Designing a minibinder against phytanoyl-CoA dioxygenase

The target was a bacterial phytanoyl-CoA dioxygenase.

Target sequence: MSIGQPFNRRAGPAPSSLPTIGRREGEKVRTRGAMVEAGEGLGIEALRTYWASQCFPGSIERLPQDVVKTLLAGLRLNVLETLRYLHHQRPDYAQFEAWVVERHGSDVTHAALDRLRRALAGEAVGSEVGNLDDVDGLSADDLAHWDEHGYVILRNAISEEAARASEAAIYEFLEMNPGDPASWYPASLGHSIWVPLLRHPAIVANRRSPRIHKAHAQLWGRDDLWVTIDQVGFNPPEQTQWPFPGPHLHWDATLAEPHRLELQGILCLADVAADQGAFSCVPGFHRTLKDWLTTVPDGVSANDHARRTLTMTPIAAQRGDMIIWHHLLPHGSSPNRAQRPRVVQYLSLRPTRYAYTEQWIS

Starting binder sequence: MKKKMSEEEIEEALKKIIKLIDKYGFEYLKKIAEEVVELVKDPEGYEEAIEKLFNIYEDFMNSDDEEIEKLLNLMLDVIASLNS

Structure prediction before any mutation:
């Protein structure tokens, strides 16, 4: 009932939208920062299609996953929370739209919806957080490192204060005491390192970091990017009763050609030493993957072969740093053999459409 | 409307899900999927089975792999059938 305490408002971030739109045709012109009113339809056909495909399976074809990811990111929704709501509550469409608005309060602005509608219609749109020209991002040396190794570290992607606030939010959510290691292993600790803290103001603020958006725009070569609403992570030191649950070395992408670029990222909310459950990868492997695949024995999966024959390098980082990696880079987390948990926020930005040569047609 | 999956179709779908999870080497997810197989034998287990399928979905949902996308859609079909 009180689940979904609905109004963790991000207090009207209107400055990224048009300041004030004058009146036209004696009709309404969108004002700067105007929020969607209760009961107002969102005017997004893809949202109705998504709802219908989940609530009335077979009545309409499911949207492609790229479209779903863009749709939900534009509405500031996590995929799992949305699927759970749709399947448990079985809302009609008006109820679903109301849920979207209530869940985010003032975060759903007319300007954000216009950006989303234009993107879904196949139009080019700019950065969600505004002009990136003057934002400090990845240096030439960083970009060279990315090309050579398949990952890069964006130093100070967020402030130390933002990182500490986010870390504290995670400990509070988990009902753990950072100073009491016994508190890190409650029976309720899940089967994985993922933690479903989605909307704490500190976590939300990090998704708007101009430096993070700039770095992704540089790596993608475009700025029409959408932040997926991802969980946070908690990887405490291994115990007999809490062995490292994974993920071990893997790829999240098809290894078959043609390959498409994809990026993944992890924001360190505290220092992460190499032995502290760090993100791990095989540096440079994205460039040698094709030749390596010819060495995989017939009948053996590439993932299994890689786990047996490749060695990951853990990548240490400091509080406030973000590690971004190429999807063809084999990677994983690692067992935590240090004294403190690894505490991170997963954060991904991706274009409306994957293929650089494909056009989005609505 | 698309027809609800039969018990046999659900069982076959779960076998495909387990096989793909195994191909990617996620042993902890494989165990969860095997638990789902047992849970769906009795309607009283359906709600727990659905939540476990969402937990598996979570680990794959950001993949750009076409085979994984088919897996995700198959899991949603099972979830919808158990909810019907």
């Amino acid at each position: 009932m009180s689940i979904g305490q609905p109004f963790n408002r991000r207090a009207g971030p209107a400055p990224s939208s048009l300041p004030t739109i004058g009146r036209r045709e004696g009709e309404k012109v969108r004002t700067r920062g105007a929020m969607v009113e209760a009961g107002e339809g969102l005017g997004i056909e893809a949202l109705r299609t998504y709802w219908a495909s989940q609530c009335f399976p077979g009545s309409i074809e499911r949207l492609p996953q790229d479209v779903v990811k863009t749709l939900l990111a534009g509405l500031r929704l996590n995929v799992l929370e949305t699927l759970r709501y749709l399947h448990h509550q079985r809302p009609d469409y008006a109820q679903f739209e109301a849920w979207v608005v209530e869940r985010h309060g003032s975060d759903v602005t007319h300007a954000a919806l216009d950006r989303l509608r234009r993107a879904l219609a196949g139009e080019a749109v700019g950065s969600e957080v505004g002009n990136l020209d003057d934002v400090d991002g990845l240096s030439a040396d960083d970009l060279a490192h990315w090309d050579e190794h398949g990952y890069v570290i964006l130093r100070n992607a967020i402030s130390e204060e933002a990182a500490r606030a986010s870390e504290a939010a995670i400990y509070e959510f988990l009902e753990m005491n950072p100073g009491d290691p016994a508190s890190w292993y409650p029976a309720s600790l899940g089967h994985s390192i993922w933690v479903p803290l989605l909307r704490h103001p500190a976590i939300v603020a990090n998704r708007r970091s101009p430096r993070i958006h700039k770095a992704h725009a540089q790596l993608w070569g475009r700025d029409d990017l959408w932040v997926t609403i991802d969980q946070v992570g908690f990887n405490p030191p291994e115990q007999t009763q809490w062995p490292f649950p994974g993920p071990h070395l893997h790829w999240d992408a098809t290894l078959a050609e043609p390959h498409r670029l994809e990026l993944q990222g992890i924001l360190c909310l505290a220092d992460v030493a190499a032995d502290q459950g760090a993100f791990s990868c095989v540096p440079g492997f994205h460039r040698t993957l094709k030749d390596w695949l010819t060495t995989v024995p017939d009948g053996v999966s590439a993932n299994d072969h890689a786990r047996r024959t490749l060695t990951m390098t853990p990548i240490a980082a400091q509080r406030g740093d973000m590690i971004i990696w190429h999807h063809l880079l084999p990677h994983g987390s690692s067992p935590n053999r240090a004294q403190r948990p690894r505490v991170v926020q997963y954060l991904s930005l991706r274009p409306t459409r994957y293929a650089y040569t494909e056009q989005w047609i609505s | 409307m698309k027809k609800k999956m039969s018990e046999e179709e659900i069982e076959e779908a779960l076998k495909k899900i387990i096989k793909l999870i195994d191909k990617y080497g996620f042993e902890y997810l494989k165990k969860i999927a095997e638990e789902v197989v047992e849970l769906v034998k009795d309607p009283e287990g359906y709600e727990e089975a659905i939540e476990k399928l969402f937990n598996i979905y979570e680990d794959f949902m950001n993949s750009d792999d076409e085979e994984i996308e088919k897996l995700l859609n198959l899991m949603l079909d099972v979830i919808a059938s158990l909810n019907s």

All structures and binding changes described here were predicted by computation, and none was measured.

The first mutant carried E58I and E69D. In the binder's third helix, Glu58 lay against target Leu80 and hydrogen-bonded to Gln231, while Glu69 in its fourth helix bonded to the backbone of target Gln65. Predicted binding was weaker than for the starting design. Ile58 met target Val79 instead, and Asp69 still touched Gln65 but lost the bond. Both new residues suit helices less well than glutamate, which may have contributed.

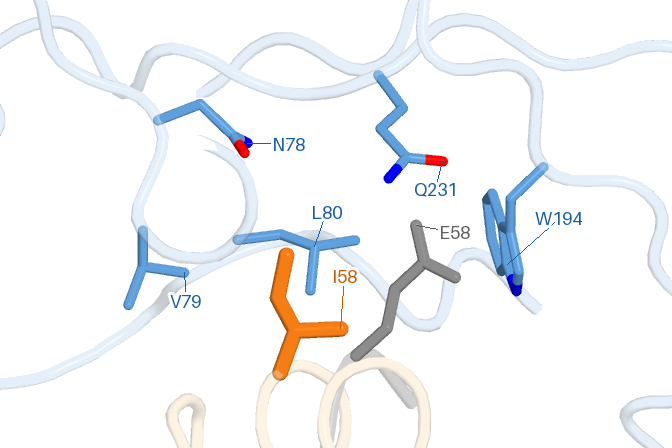
E58I near target Val79, Leu80 and Gln231, with the old side chain gray, the new one orange and the target's residues blue. The close-ups each come from a single predicted structure, whose polar contacts are dashed; the description keeps to bonds found in a majority of the models.

Again from the starting design came D64S with L76A. The binder's loop residue Asp64 had rested on target Ala253, and Leu76, in the fourth helix, on target Leu83. This pair was predicted to be strongly deleterious. The binder shifted, with Ser64 only grazing target Arg260 and Ala76 no longer reaching Leu83. Alanine was probably too small to preserve that hydrophobic contact, although the loop replacement could have shared the blame.

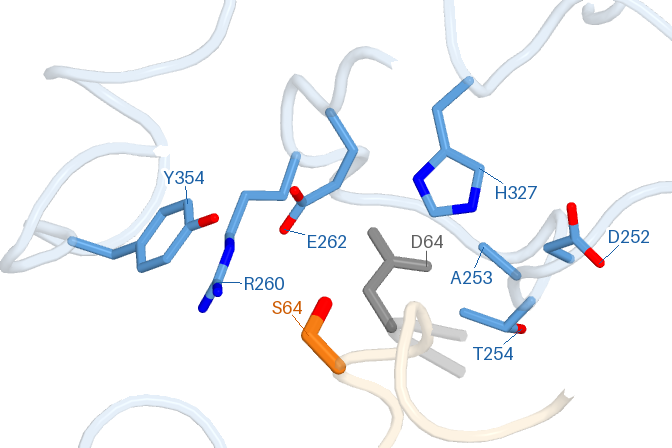
D64S beside target Asp252, Ala253, Arg260 and Glu262.

Next, L29Y was combined with A80L. Leu29, in the binder's second helix, had no lasting target contact, and Ala80, in the fourth, sat against target Pro57. Predicted binding became much weaker. Tyr29 found no steady partner, while Leu80 reached target His87 as well as Pro57. The binder moved, however, and lost hydrogen bonds to target His88 and Asp252. Extra bulk at either position may have disturbed the fit.

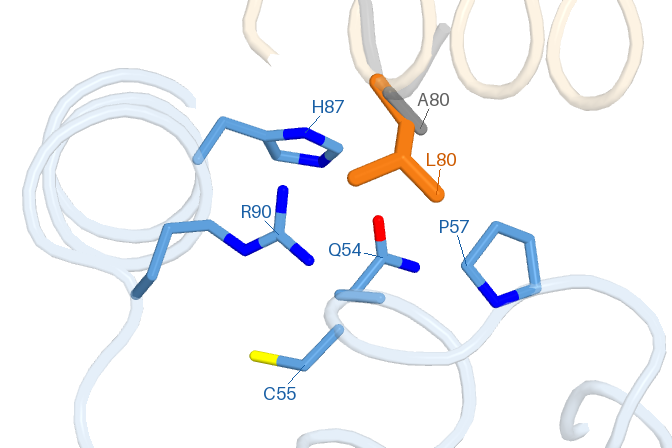
A80L with target Pro57, His87 and Arg90.

N73S and I79T both lay in the binder's fourth helix, where Asn73 had touched target Arg62 and Ile79 target His87. Together they were predicted to be deleterious. Ser73 gained a hydrogen bond to Arg62, but Thr79 scarcely reached His87 and the binder changed position. The new bond apparently did not make up for the packing lost there and elsewhere.

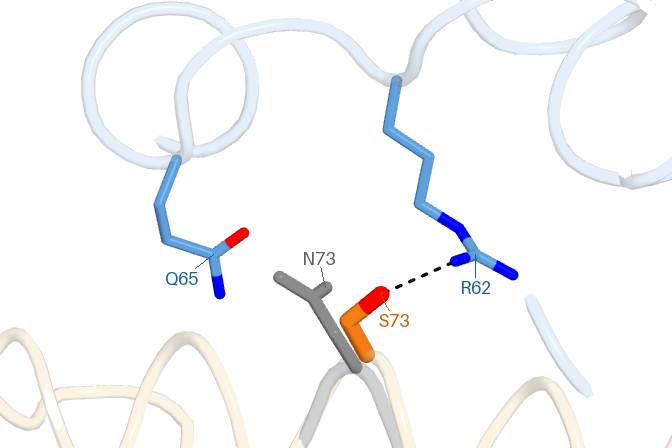
N73S next to target Arg62 and Gln65.

Another mutant paired G25A with L76K. Gly25, in a binder loop, had brushed target Asp304 and Arg307, and Leu76 had leaned on target Leu83. Predicted binding fell far below that of the starting design. No reliable bound arrangement emerged, so the new contacts could not be read. A charged lysine would plausibly sit poorly against Leu83, though losing a flexible glycine might also have strained the loop.

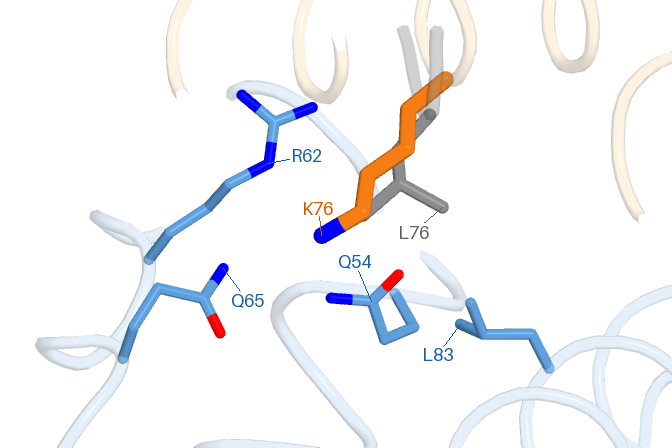
L76K and target Gln54, Arg62, Gln65 and Leu83.

F26Q and S63Q altered two binder loops. Phe26 had lightly touched target His250, and Ser63 had hydrogen-bonded to the backbone of target Asp252. The replacements were predicted to be neutral, and the starting design remained the best design so far. Gln26 kept the faint contact, while Gln63 traded the hydrogen bond for packing against target Asp252 and Ala253, perhaps a roughly even exchange.

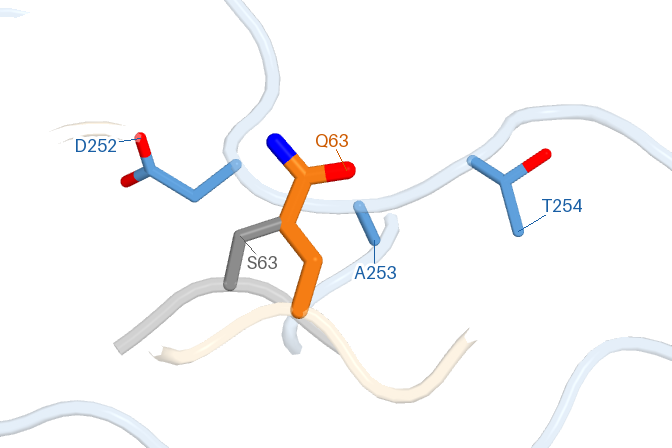
S63Q alongside target Asp252, Ala253 and Thr254.

Then came M1L with E58A. The binder's terminal Met1 had lain on target Phe56, and Glu58 had engaged target Leu80 and Gln231. Predicted binding was essentially unchanged, and neither replacement was kept. Leu1 had no regular partner, and Ala58 retained Leu80 without the bond to Gln231. That bond thus seemed dispensable here, although a shift that brought binder Tyr24 onto target Ala253 and Thr254 may have compensated.

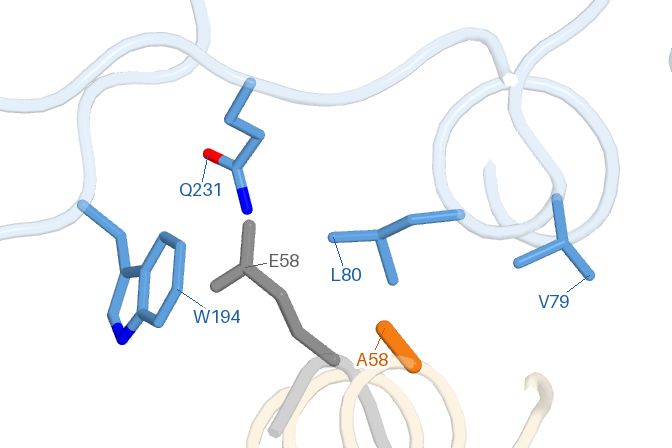
E58A near target Val79, Leu80, Trp194 and Gln231.

Y24A was tried together with L76A. Tyr24, in the binder's first helix, had bonded through its backbone to target Arg307, and Leu76 had contacted target Leu83. The predicted effect was strongly deleterious. In the repositioned binder, Ala24 only skimmed target Asn303, and Ala76 again lost Leu83. This repeated loss suggested that position 76 needed a sizeable hydrophobic side chain, although it had not been changed alone.

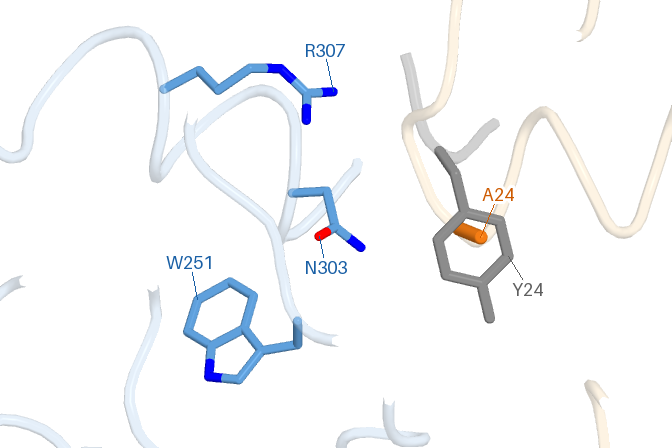
Y24A with target Trp251, Asn303 and Arg307.

F54L and Y57F changed two aromatic residues in the binder's third helix. Phe54 had covered target Leu83, Arg84 and His87, and Tyr57 target Val79, Leu80 and Leu83. The mutant had weaker predicted binding than the starting design. Leu54 touched Leu80 and Leu83 but gave up Arg84 and His87, while Phe57 let go of Leu80. The smaller side chains probably covered this helical surface less completely.

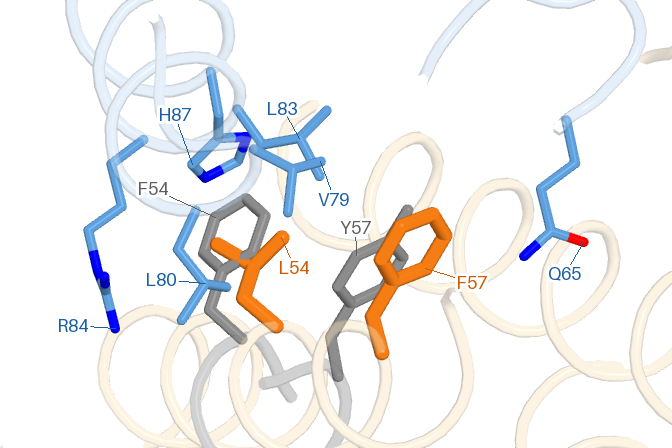
F54L and Y57F facing target Val79, Leu80, Leu83, Arg84 and His87.

E66P and L76I both fell in the binder's fourth helix. Glu66 had made no consistent target contact, and Leu76 had rested on target Leu83. The pair was predicted to be beneficial, and this mutant became the best design so far. Pro66 settled against target Thr254, and Ile76 preserved the Leu83 contact. Nearby, binder Asp64 left target Ala253 and formed a salt bridge with target Lys69. Proline often suits the start of a helix and may have steadied the adjoining loop, but the two contributions could not be separated.

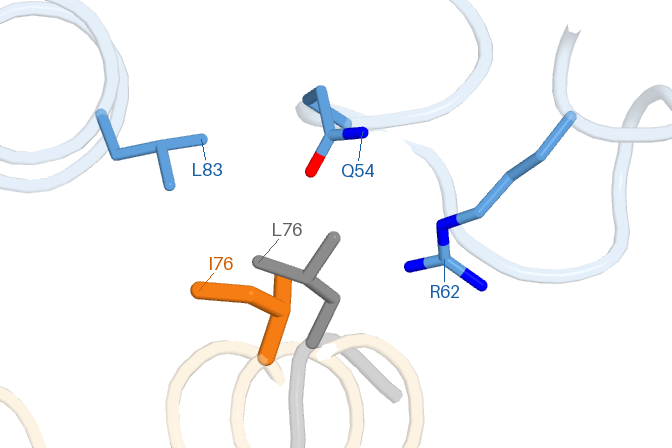
L76I beside target Gln54, Arg62 and Leu83.

On that background, D59F and M61Q were made in the binder's third helix. Asp59 had hardly reached target Ser192 and Trp194, while Met61 lay against target Val79 and Gln231. Predicted binding was stronger, so both replacements joined the best design so far. Phe59 nestled against target Trp194, Gly246 and Pro247, and Gln61 hydrogen-bonded to Gln231. An aromatic ring suits tryptophan and proline surfaces, and two amides can pair, so either replacement or both could have helped.

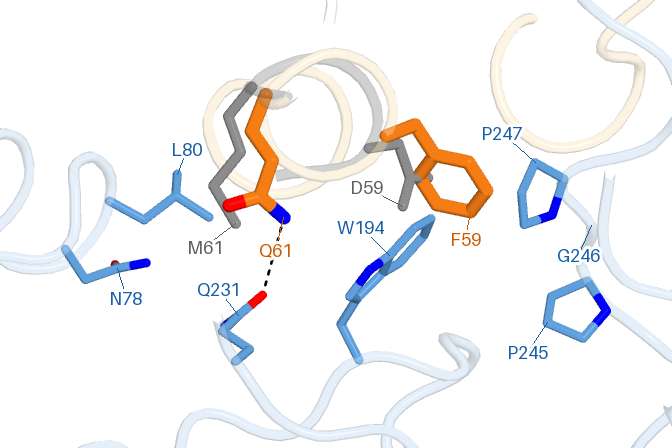
D59F and M61Q among target Trp194, Gln231, Gly246 and Pro247.

That design then received F59L and I76L. Binder Phe59 had spanned target Trp194, Gly246 and Pro247, and Ile76 had touched target Leu83. The combination was predicted to be deleterious and was dropped. Leu76 still met Leu83, but Leu59 reached only Trp194, and binder Gln61 lost its bond to target Gln231. The narrower coverage at position 59 seemed the likelier cause, though a preference for isoleucine at 76 remained possible.

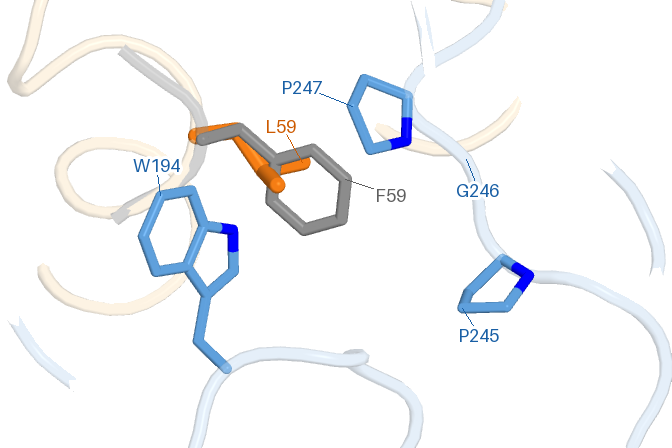
F59L near target Trp194, Gly246 and Pro247.

M1E and N83L were made on the same parent. There, binder Met1 had no stable target contact, and Asn83, in the fourth helix, bonded to the backbone of target His87. The predicted effect was neutral, and the parent was retained. Glu1 stayed unengaged, while the binder's new Leu83 lay against target His87 and His88. This packing may have offset the loss of the hydrogen bond and of contacts made by binder Phe54, Ile79 and Ala80.

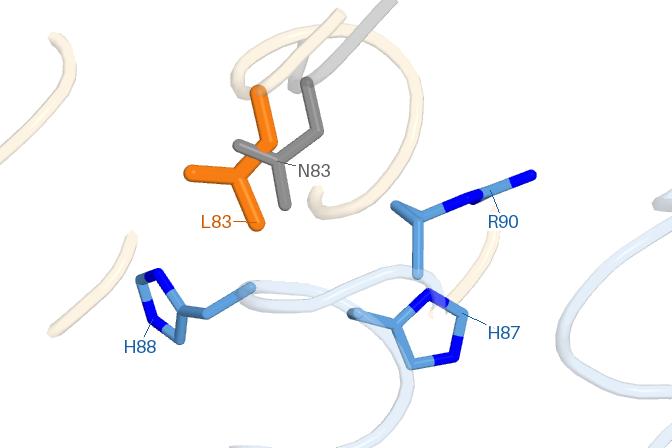
Binder N83L next to target His87, His88 and Arg90.

The best design overall carried D59F, M61Q, E66P and L76I. Its predicted binding was much stronger than that of the starting design, and its interface was modelled with confidence.

Final binder sequence: MKKKMSEEEIEEALKKIIKLIDKYGFEYLKKIAEEVVELVKDPEGYEEAIEKLFNIYEFFQNSDDPEIEKLLNLMIDVIASLNS

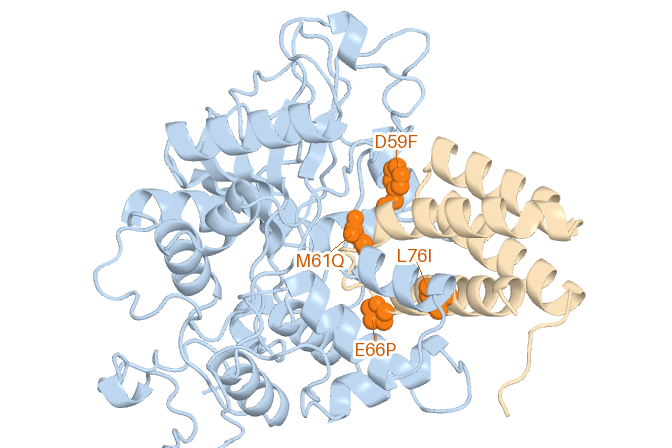
The final complex, with the target pale blue, the binder pale orange and side chains that differ from the start as orange spheres.

Because replacements always came in pairs, the lessons for single positions remained inferences. The predictions favored broad hydrophobic coverage of the target surface from Val79 to His87, supplied by binder Phe54 and Tyr57 and by isoleucines at 76 and 79. They also favored an aromatic ring at binder position 59, against target Trp194 and Pro247, together with a glutamine at 61 bonded to target Gln231. Around these, the preferred design placed Pro66 against target Thr254, and its acidic residues formed salt bridges: Glu51 with target Arg84, Asp64 with target Lys69 and Arg350, and Asp77 with target Arg62.

Binder positions 1, 26, 63 and 83 tolerated the replacements tried, and 58 tolerated alanine. The predictions disfavored mutants with a tiny or charged residue at 76, smaller side chains at 54, 57, 59 or 79, or added bulk at 29 and 80.